The target was tRNA-intron lyase from a Thermoplasmata archaeon.

Target sequence: MTYYNLTLEKNLKGKIKEHTYPKTKGILLKNRVIIFDKKTAKLLAEKEFFGKNFGEGLQLSLVEAIHLLEKNIITIQNINNKKLSKKETKKYAETLQPDIKQRLTVFNDLKKHGLIVKTGFKFGTHFRAYTDHPNKTHAGYLIHVVKKGHTSIFAEISRAVRLAHSVNKEIMFARVDENKIDYIKFGRLRP

Starting minibinder: SDEEIVEGLFEIADQMDDSFSDILPYVFALLAAYREVKHKKIKRAIRQKILQFMKLLEENLEDMDEAEKEAFRELYRKVQEEFQ

The predicted pose of the binder on its target:
Amino acid sequence: MTYYNLTLEKNLKGKIKEHTYPKTKGILLKNRVIIFDKKTAKLLAEKEFFGKNFGEGLQLSLVEAIHLLEKNIITIQNINNKKLSKKETKKYAETLQPDIKQRLTVFNDLKKHGLIVKTGFKFGTHFRAYTDHPNKTHAGYLIHVVKKGHTSIFAEISRAVRLAHSVNKEIMFARVDENKIDYIKFGRLRP
Amino acid sequence: SDEEIVEGLFEIADQMDDSFSDILPYVFALLAAYREVKHKKIKRAIRQKILQFMKLLEENLEDMDEAEKEAFRELYRKVQEEFQ
Repeated sequence: MTYYNLTLEKNLKGKIKEHTYPKTKGILLKNRVIIFDKKTAKLLAEKEFFGKNFGEGLQLSLVEAIHLLEKNIITIQNINNKKLSKKETKKYAETLQPDIKQRLTVFNDLKKHGLIVKTGFKFGTHFRAYTDHPNKTHAGYLIHVVKKGHTSIFAEISRAVRLAHSVNKEIMFARVDENKIDYIKFGRLRP
Repeated sequence: SDEEIVEGLFEIADQMDDSFSDILPYVFALLAAYREVKHKKIKRAIRQKILQFMKLLEENLEDMDEAEKEAFRELYRKVQEEFQ
């Protein structure tokens, strides 16, 4: 079993450097990466809130998989067992999601700030972010990633705010300029 | 191909909610995919997911309406035939 040290409690002053056992393999299946190892799948899902179950394994979005790959927590192979480098994986992901670099930048930043991040696809936005466990019903954020220079009309923003309200969440646009992110919240203001 | 089959399953799952009217057809789709997929680990994962849903459905049988119960009984029969 591969032990990884992304853990939940961190910190501490005398910080340490991470040492790991061999990492687990993920299998790339078009727009998802599957972790078949039961113990790793459970750890990533329950302690770190990655992915969705797939049998006893875990399916990861491309953003999630690349995040874990960059942290050396997983390796990635195609269905024919050919190992893919970080560069090859990112290049492939760009063919499917041209904005994958911007999405990854935002995903990494949200995770760095300790948020639970789900890849959002049901509501037409990119991420759902929570400060507490998602099953505890809280209002969270719908996050829509855009590039510098993106232009939104008021109708687009209004639809996004109504969508977020309908699911008891707030909408943020994360505007990415290289590695800088501007988070722009749209919503109801109290008087 | 196995990738196309699995991609189709992911697309269905992304659009459904937790209602019996969404879950029951999805498990039929999983069973059909199980029969066609050749990659051993993928096939095993599909089987595991079918069994997880069958347990969930069986535990909640009393909350189903009559049409849903009928679909579940047919599904149960097919799963028993396949997995024995």

All structures and effects on binding here were computed, not measured.

Asparagine in place of Gln48, on the binder's third helix, made the design a much worse predicted binder. The glutamine had lain against target Gly55 and Glu56 and hydrogen-bonded to Glu56, including its backbone. The mutant could not be placed reliably. Asparagine has the same amide on a shorter arm, so reach probably mattered.

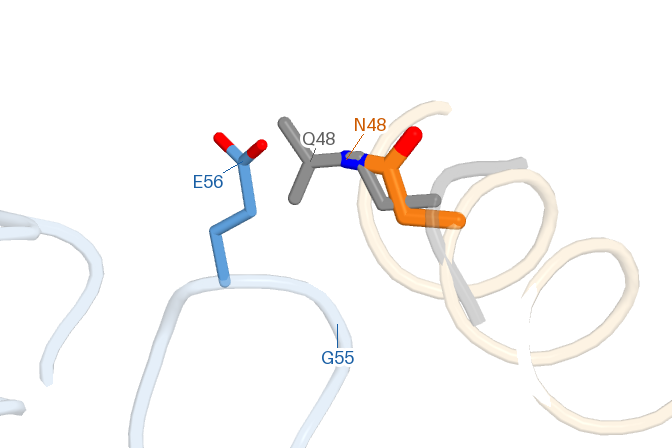
Asparagine in place of Gln48 near target Gly55 and Glu56, with the old side chain gray, the new one orange and target residues blue. Here and below, any dashes link polar atoms that lie close in one sampled model; the discussion ignores those that don't recur across predictions.

Leucine in place of Ile42, on the same helix, had no net effect on predicted binding. Isoleucine had touched target Leu29, while leucine also reached Phe36 and Phe54. This hydrophobic patch seemed to accept either shape, and the design kept isoleucine.

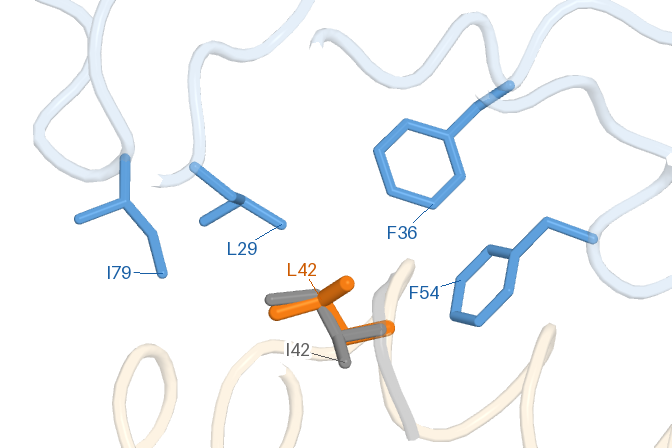
Leucine in place of Ile42, with target Leu29, Phe36, Phe54 and Ile79.

The model said that tryptophan in place of Asp14, on the first helix, greatly weakened the interface. The aspartate had formed salt bridges with target Arg32 and Lys52 and rested against Phe121. No dependable pose emerged for the mutant, plausibly because a bulky neutral ring could not stand in for a small acid between positive charges.

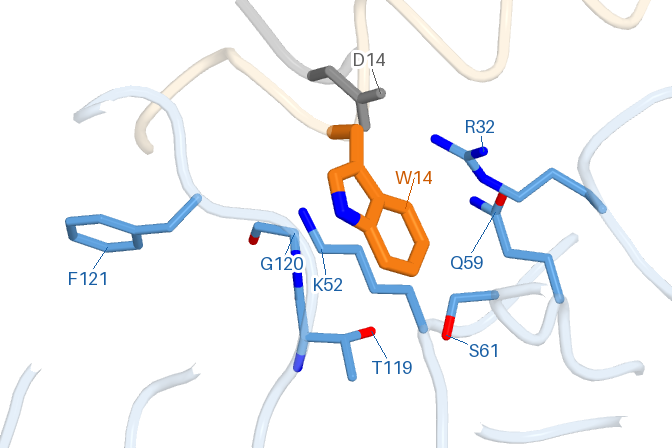
Tryptophan in place of Asp14, with target residues including Arg32, Lys52 and Phe121.

Given histidine in place of Lys49, on the third helix, the mutant was expected to far surpass the starting design. Lysine had hydrogen-bonded to target Asn53. Histidine instead lay against Phe54 and Gly55 and hydrogen-bonded to the Gly55 backbone. Binder Glu3, Ile42 and Ile46 also picked up contacts with target Leu29, Phe36 and Phe54, respectively. A compact ring able to both pack and hydrogen-bond apparently seated the helix better. This became the best design so far.

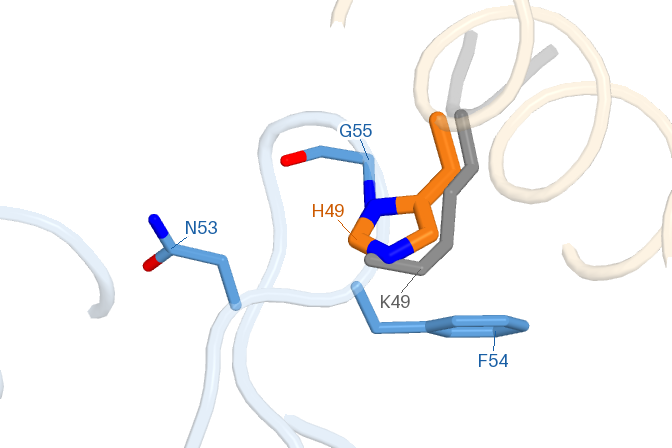
Histidine in place of Lys49, with target Asn53, Phe54 and Gly55.

With tryptophan in place of both Glu3 and Gln52, predicted affinity sank below the best design so far. On the first helix, Glu3 had touched target Leu29, Lys30 and Ile79, and its replacement traded Lys30 for Ile27 and Phe36. On the third, Trp52 made no lasting contact where glutamine had hydrogen-bonded to the target's Gly55 backbone. Binder Asp14 also lost its salt bridge to target Lys52. Either mutation could have been responsible.

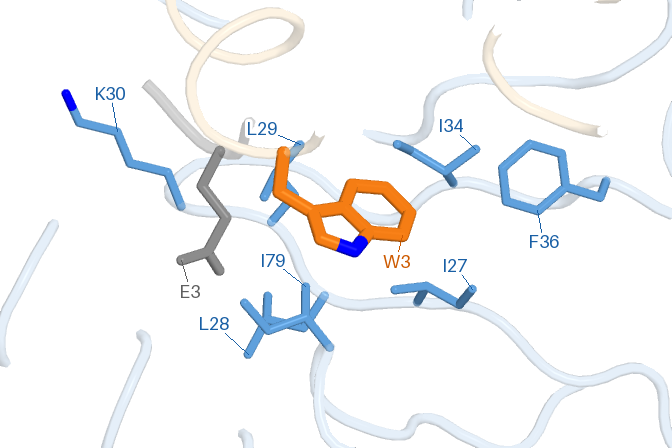
Tryptophan in place of Glu3, with target residues including Ile27, Leu29, Phe36 and Ile79.

With tyrosine in place of Glu3 as the only mutation, predicted binding weakened. The ring touched target Ile27, Leu29 and Ile79 but not Lys30. Again binder Asp14 parted from target Lys52, and binder His39 from target Ile79. The recurring losses suggested that a large ring here shifted the binder at the expense of other contacts.

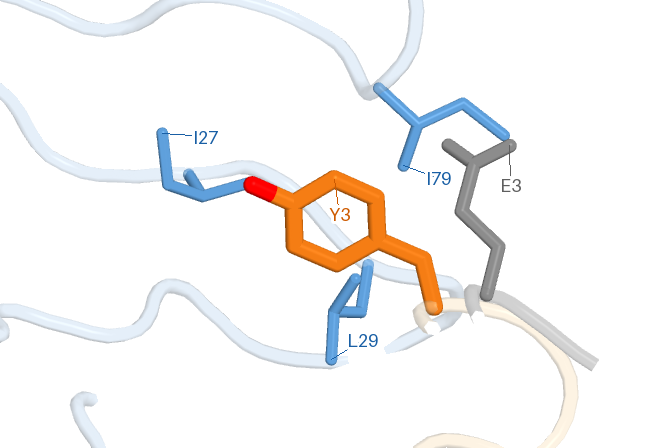
Tyrosine in place of Glu3, with the old binder overlaid on the new pose beside target Ile27, Leu29 and Ile79.

Serine in place of Glu4, on the first helix, left the design binding no differently in the prediction. Glutamate had only grazed target Lys30, whereas serine hydrogen-bonded to it. Such a peripheral bond may gain little over bonding to water, and the mutation was not kept.

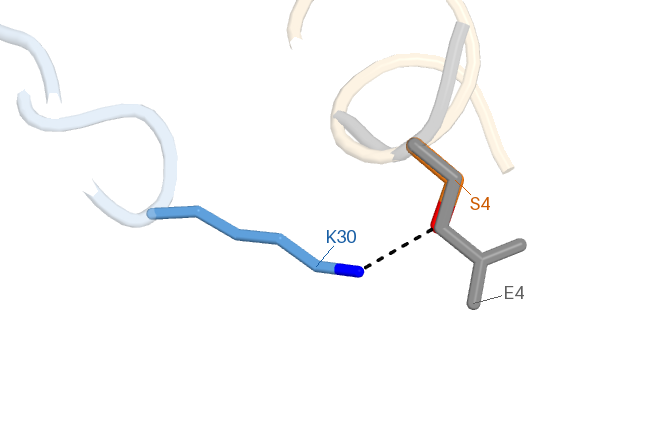
Serine in place of Glu4, with target Lys30.

The binder was next changed by alanine in place of Glu7 and valine in place of Ala45, with no net effect on modelled binding. Ala7 on the first helix still touched target Lys30, and Val45 on the third met Phe36 and Phe54 as alanine had. Both may have been neutral, or their effects may have cancelled. Neither was retained from this mutant.

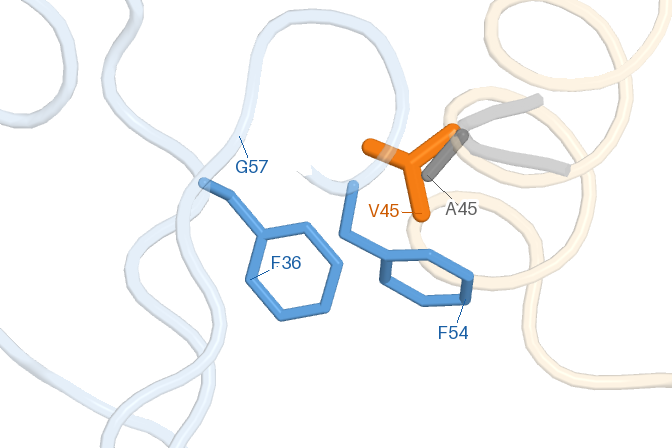
Valine in place of Ala45, with target Phe36, Phe54 and Gly57.

According to the model, tyrosine in place of Phe10 weakened the interface. This first-helix phenylalanine had nestled among target Arg32, Ile34, Phe54 and Gln59. Tyrosine lost Phe54, as did binder Ile46 and His49. The added hydroxyl probably fitted poorly and disturbed the neighboring packing.

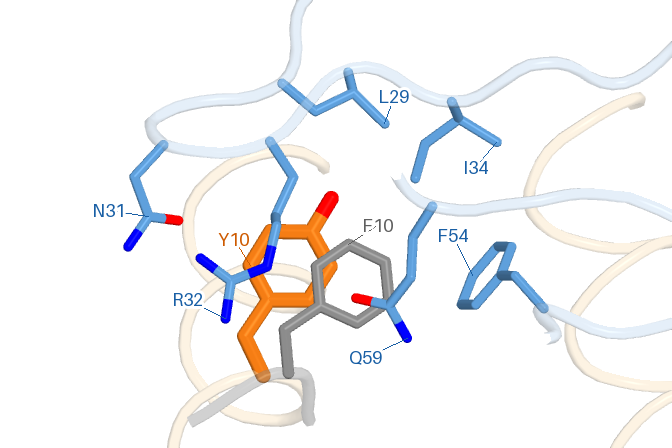
Tyrosine in place of Phe10, with target residues including Arg32, Ile34, Phe54 and Gln59.

Given leucine in place of Phe10, the mutant was expected to fall far short of the best design so far. Leucine kept target Arg32, Phe54 and Gln59 but missed Ile34. Being hydrophobic was apparently not enough, and the site seemed to need the size and flat face of the ring.

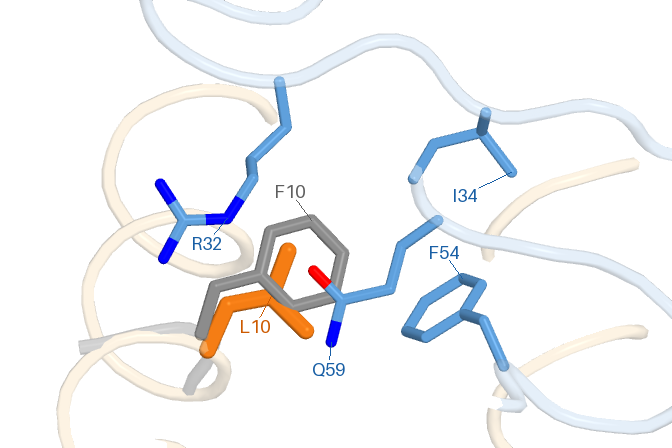
Leucine in place of Phe10, with target Arg32, Ile34, Phe54 and Gln59.

For methionine in place of Glu3 together with arginine in place of Gln48, predicted affinity dropped far below the best design so far. No trustworthy pose remained to compare with Glu3's contacts around target Leu29 or Gln48's bonds to target Glu56. Losing those bonds would fit the asparagine result, but the two mutations could not be separated.

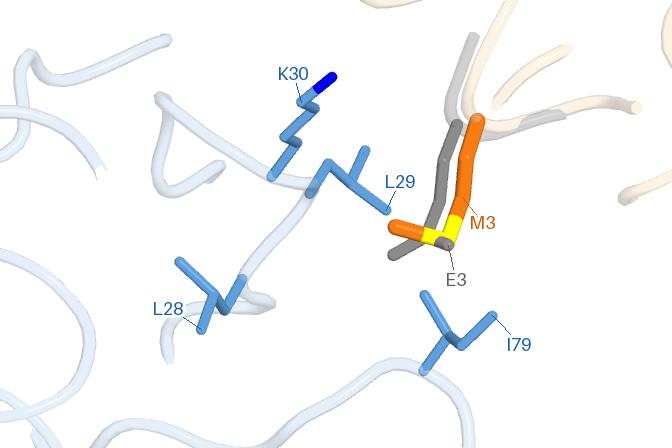
Methionine in place of Glu3, with target Leu28, Leu29, Lys30 and Ile79.

With arginine in place of His49, modelled binding weakened sharply. Arginine only brushed target Asn53 and Gly55, giving up histidine's packing on Phe54 and its backbone hydrogen bond. Binder Gln48 also lost a hydrogen bond to target Glu56. Like the original lysine, a long cation seemed less suited here than a compact ring.

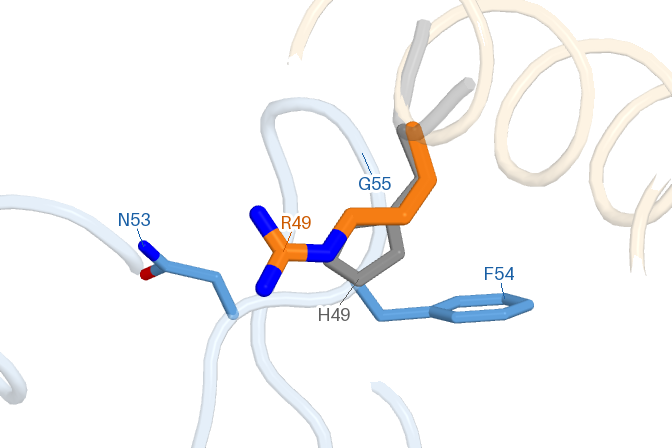
Arginine in place of His49, with target Asn53, Phe54 and Gly55.

Leucine in place of Ile42 plus valine in place of Ala45 made the design a better predicted binder. Leu42 kept target Phe36 but let go of Leu29, and Val45 stayed against Phe36 and Phe54. On the first helix, Val6 gained target Phe54, while Glu7 gained Leu29 and a hydrogen bond to the Lys30 backbone. Each mutation had appeared in a neutral mutant in a different context, so neither could take sole credit. Together they may have fitted the aromatic patch more snugly. Both joined His49 in the best design so far.

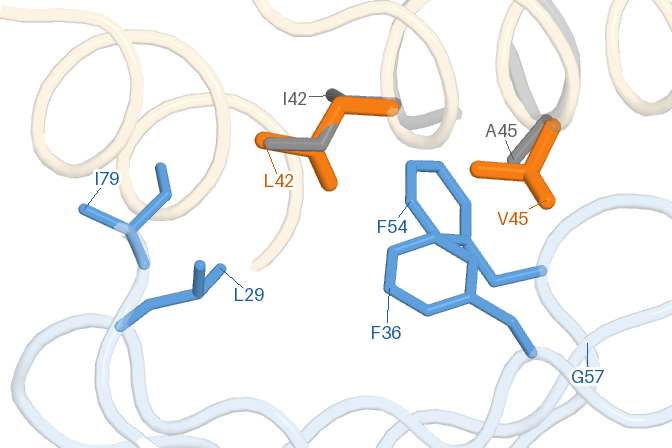
Leucine in place of Ile42 and valine in place of Ala45, with target residues including Leu29, Phe36 and Phe54.

Changing the binder by valine in place of Glu3 and lysine in place of Leu42 severely impaired predicted binding. Glu3 had touched target Leu29 and Ile79, and Leu42 had touched Phe36, but the mutant's position was uncertain. A charge against the hydrophobic patch was a plausible cause, although the valine may have contributed.

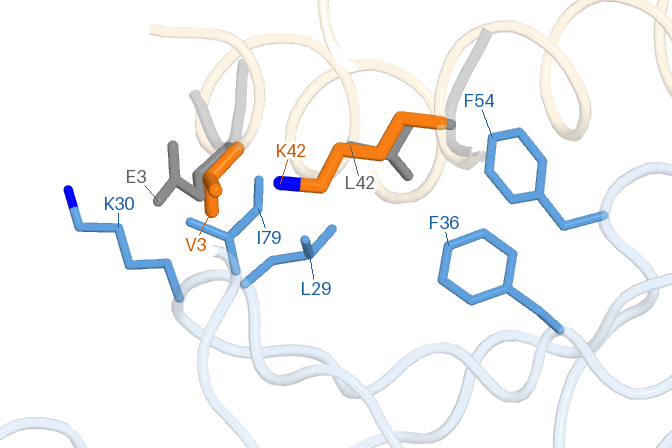
Lysine in place of Leu42 and valine in place of Glu3, overlaid on the earlier pose with target residues including Leu29, Phe36 and Ile79.

The model said that glutamine in place of Leu42 with glutamate in place of Gln48 greatly weakened the interface. It found no convincing pose. Judging from the old contacts, a polar amide would have faced target Phe36, and an acid could have repelled target Glu56. Either might explain the loss.

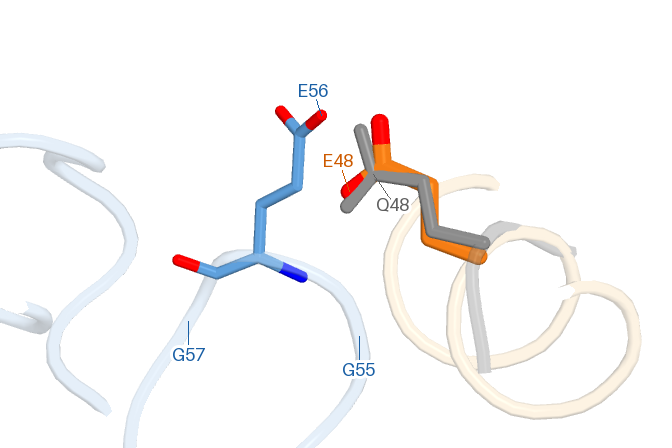
Glutamate in place of Gln48, overlaid on the earlier pose with target Gly55, Glu56 and Gly57.

Given methionine in place of Ile46, on the third helix, the mutant was expected to roughly equal the best design so far. Both side chains rested on target Phe54, suggesting some freedom in hydrophobic shape. Binder Glu7 exchanged backbone hydrogen bonds to target Lys30 and Arg32 for a salt bridge with Arg32. Isoleucine stayed.

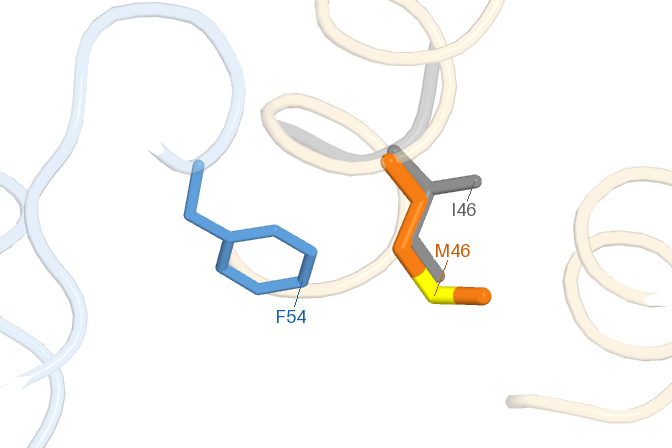
Methionine in place of Ile46, with target Phe54.

With tyrosine in place of Val6, on the first helix, computed affinity fell far below the best design so far. Tyrosine touched the same target residues, Leu29 and Phe54. However, binder Glu3 and Glu7 lost Leu29, and Glu7 swapped its bond to the target's Lys30 backbone for a salt bridge. Crowding was possible, though the contacts did not fully explain so large a drop.

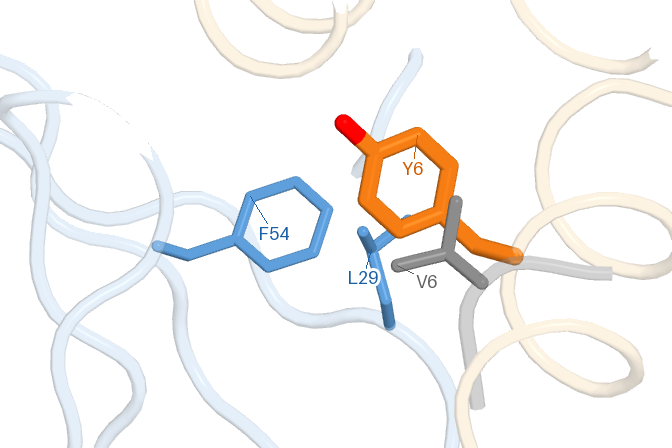
Tyrosine in place of Val6, with target Leu29 and Phe54.

With arginine in place of Phe10, predicted binding weakened drastically, and no reliable pose was found. The mutation removed the ring from target Ile34 and Phe54 and would have put a positive charge beside Arg32, both likely penalties.

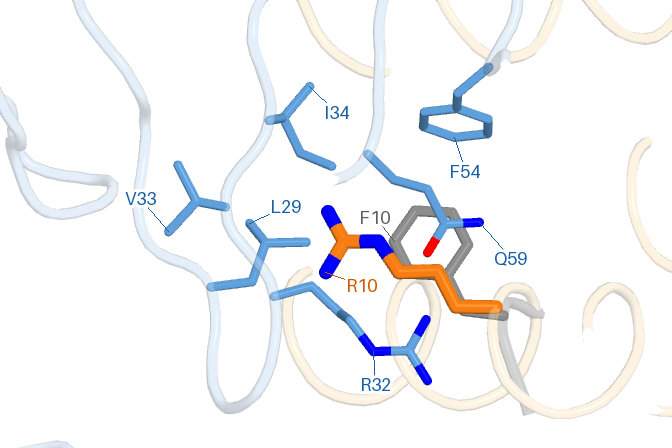
Arginine in place of Phe10, overlaid on the earlier pose with target residues including Arg32, Ile34 and Phe54.

The best design overall carried Leu42, Val45 and His49. It had a confidently modelled interface and was predicted to bind far better than the start.

Final sequence: SDEEIVEGLFEIADQMDDSFSDILPYVFALLAAYREVKHKKLKRVIRQHILQFMKLLEENLEDMDEAEKEAFRELYRKVQEEFQ

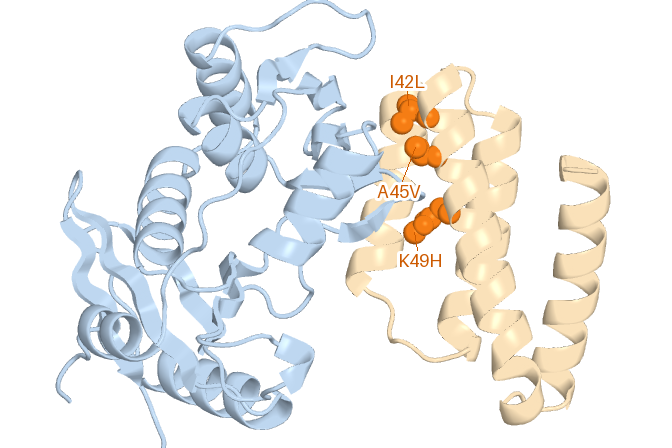
The final complex, with the target pale blue, the binder pale orange and side chains that differ from the start as orange spheres.

The predictions favored a binder that covered the target's Leu29, Ile34, Phe36 and Phe54 with closely fitted hydrophobic side chains. That meant phenylalanine at binder position 10, a small valine at 6, leucine at 42 paired with valine at 45, and isoleucine or methionine at 46. Around that patch, they favored Asp14 facing target Arg32 and Lys52, Gln48 reaching target Glu56, and His49 packing on target Phe54 while bonding to the Gly55 backbone. They disfavored large rings at binder positions 3, 6 and 14, every replacement tried at 10, a shorter amide at 48 and long cations at 49. Polar residues at 42 also looked unfavorable, though they were tested only alongside other mutations.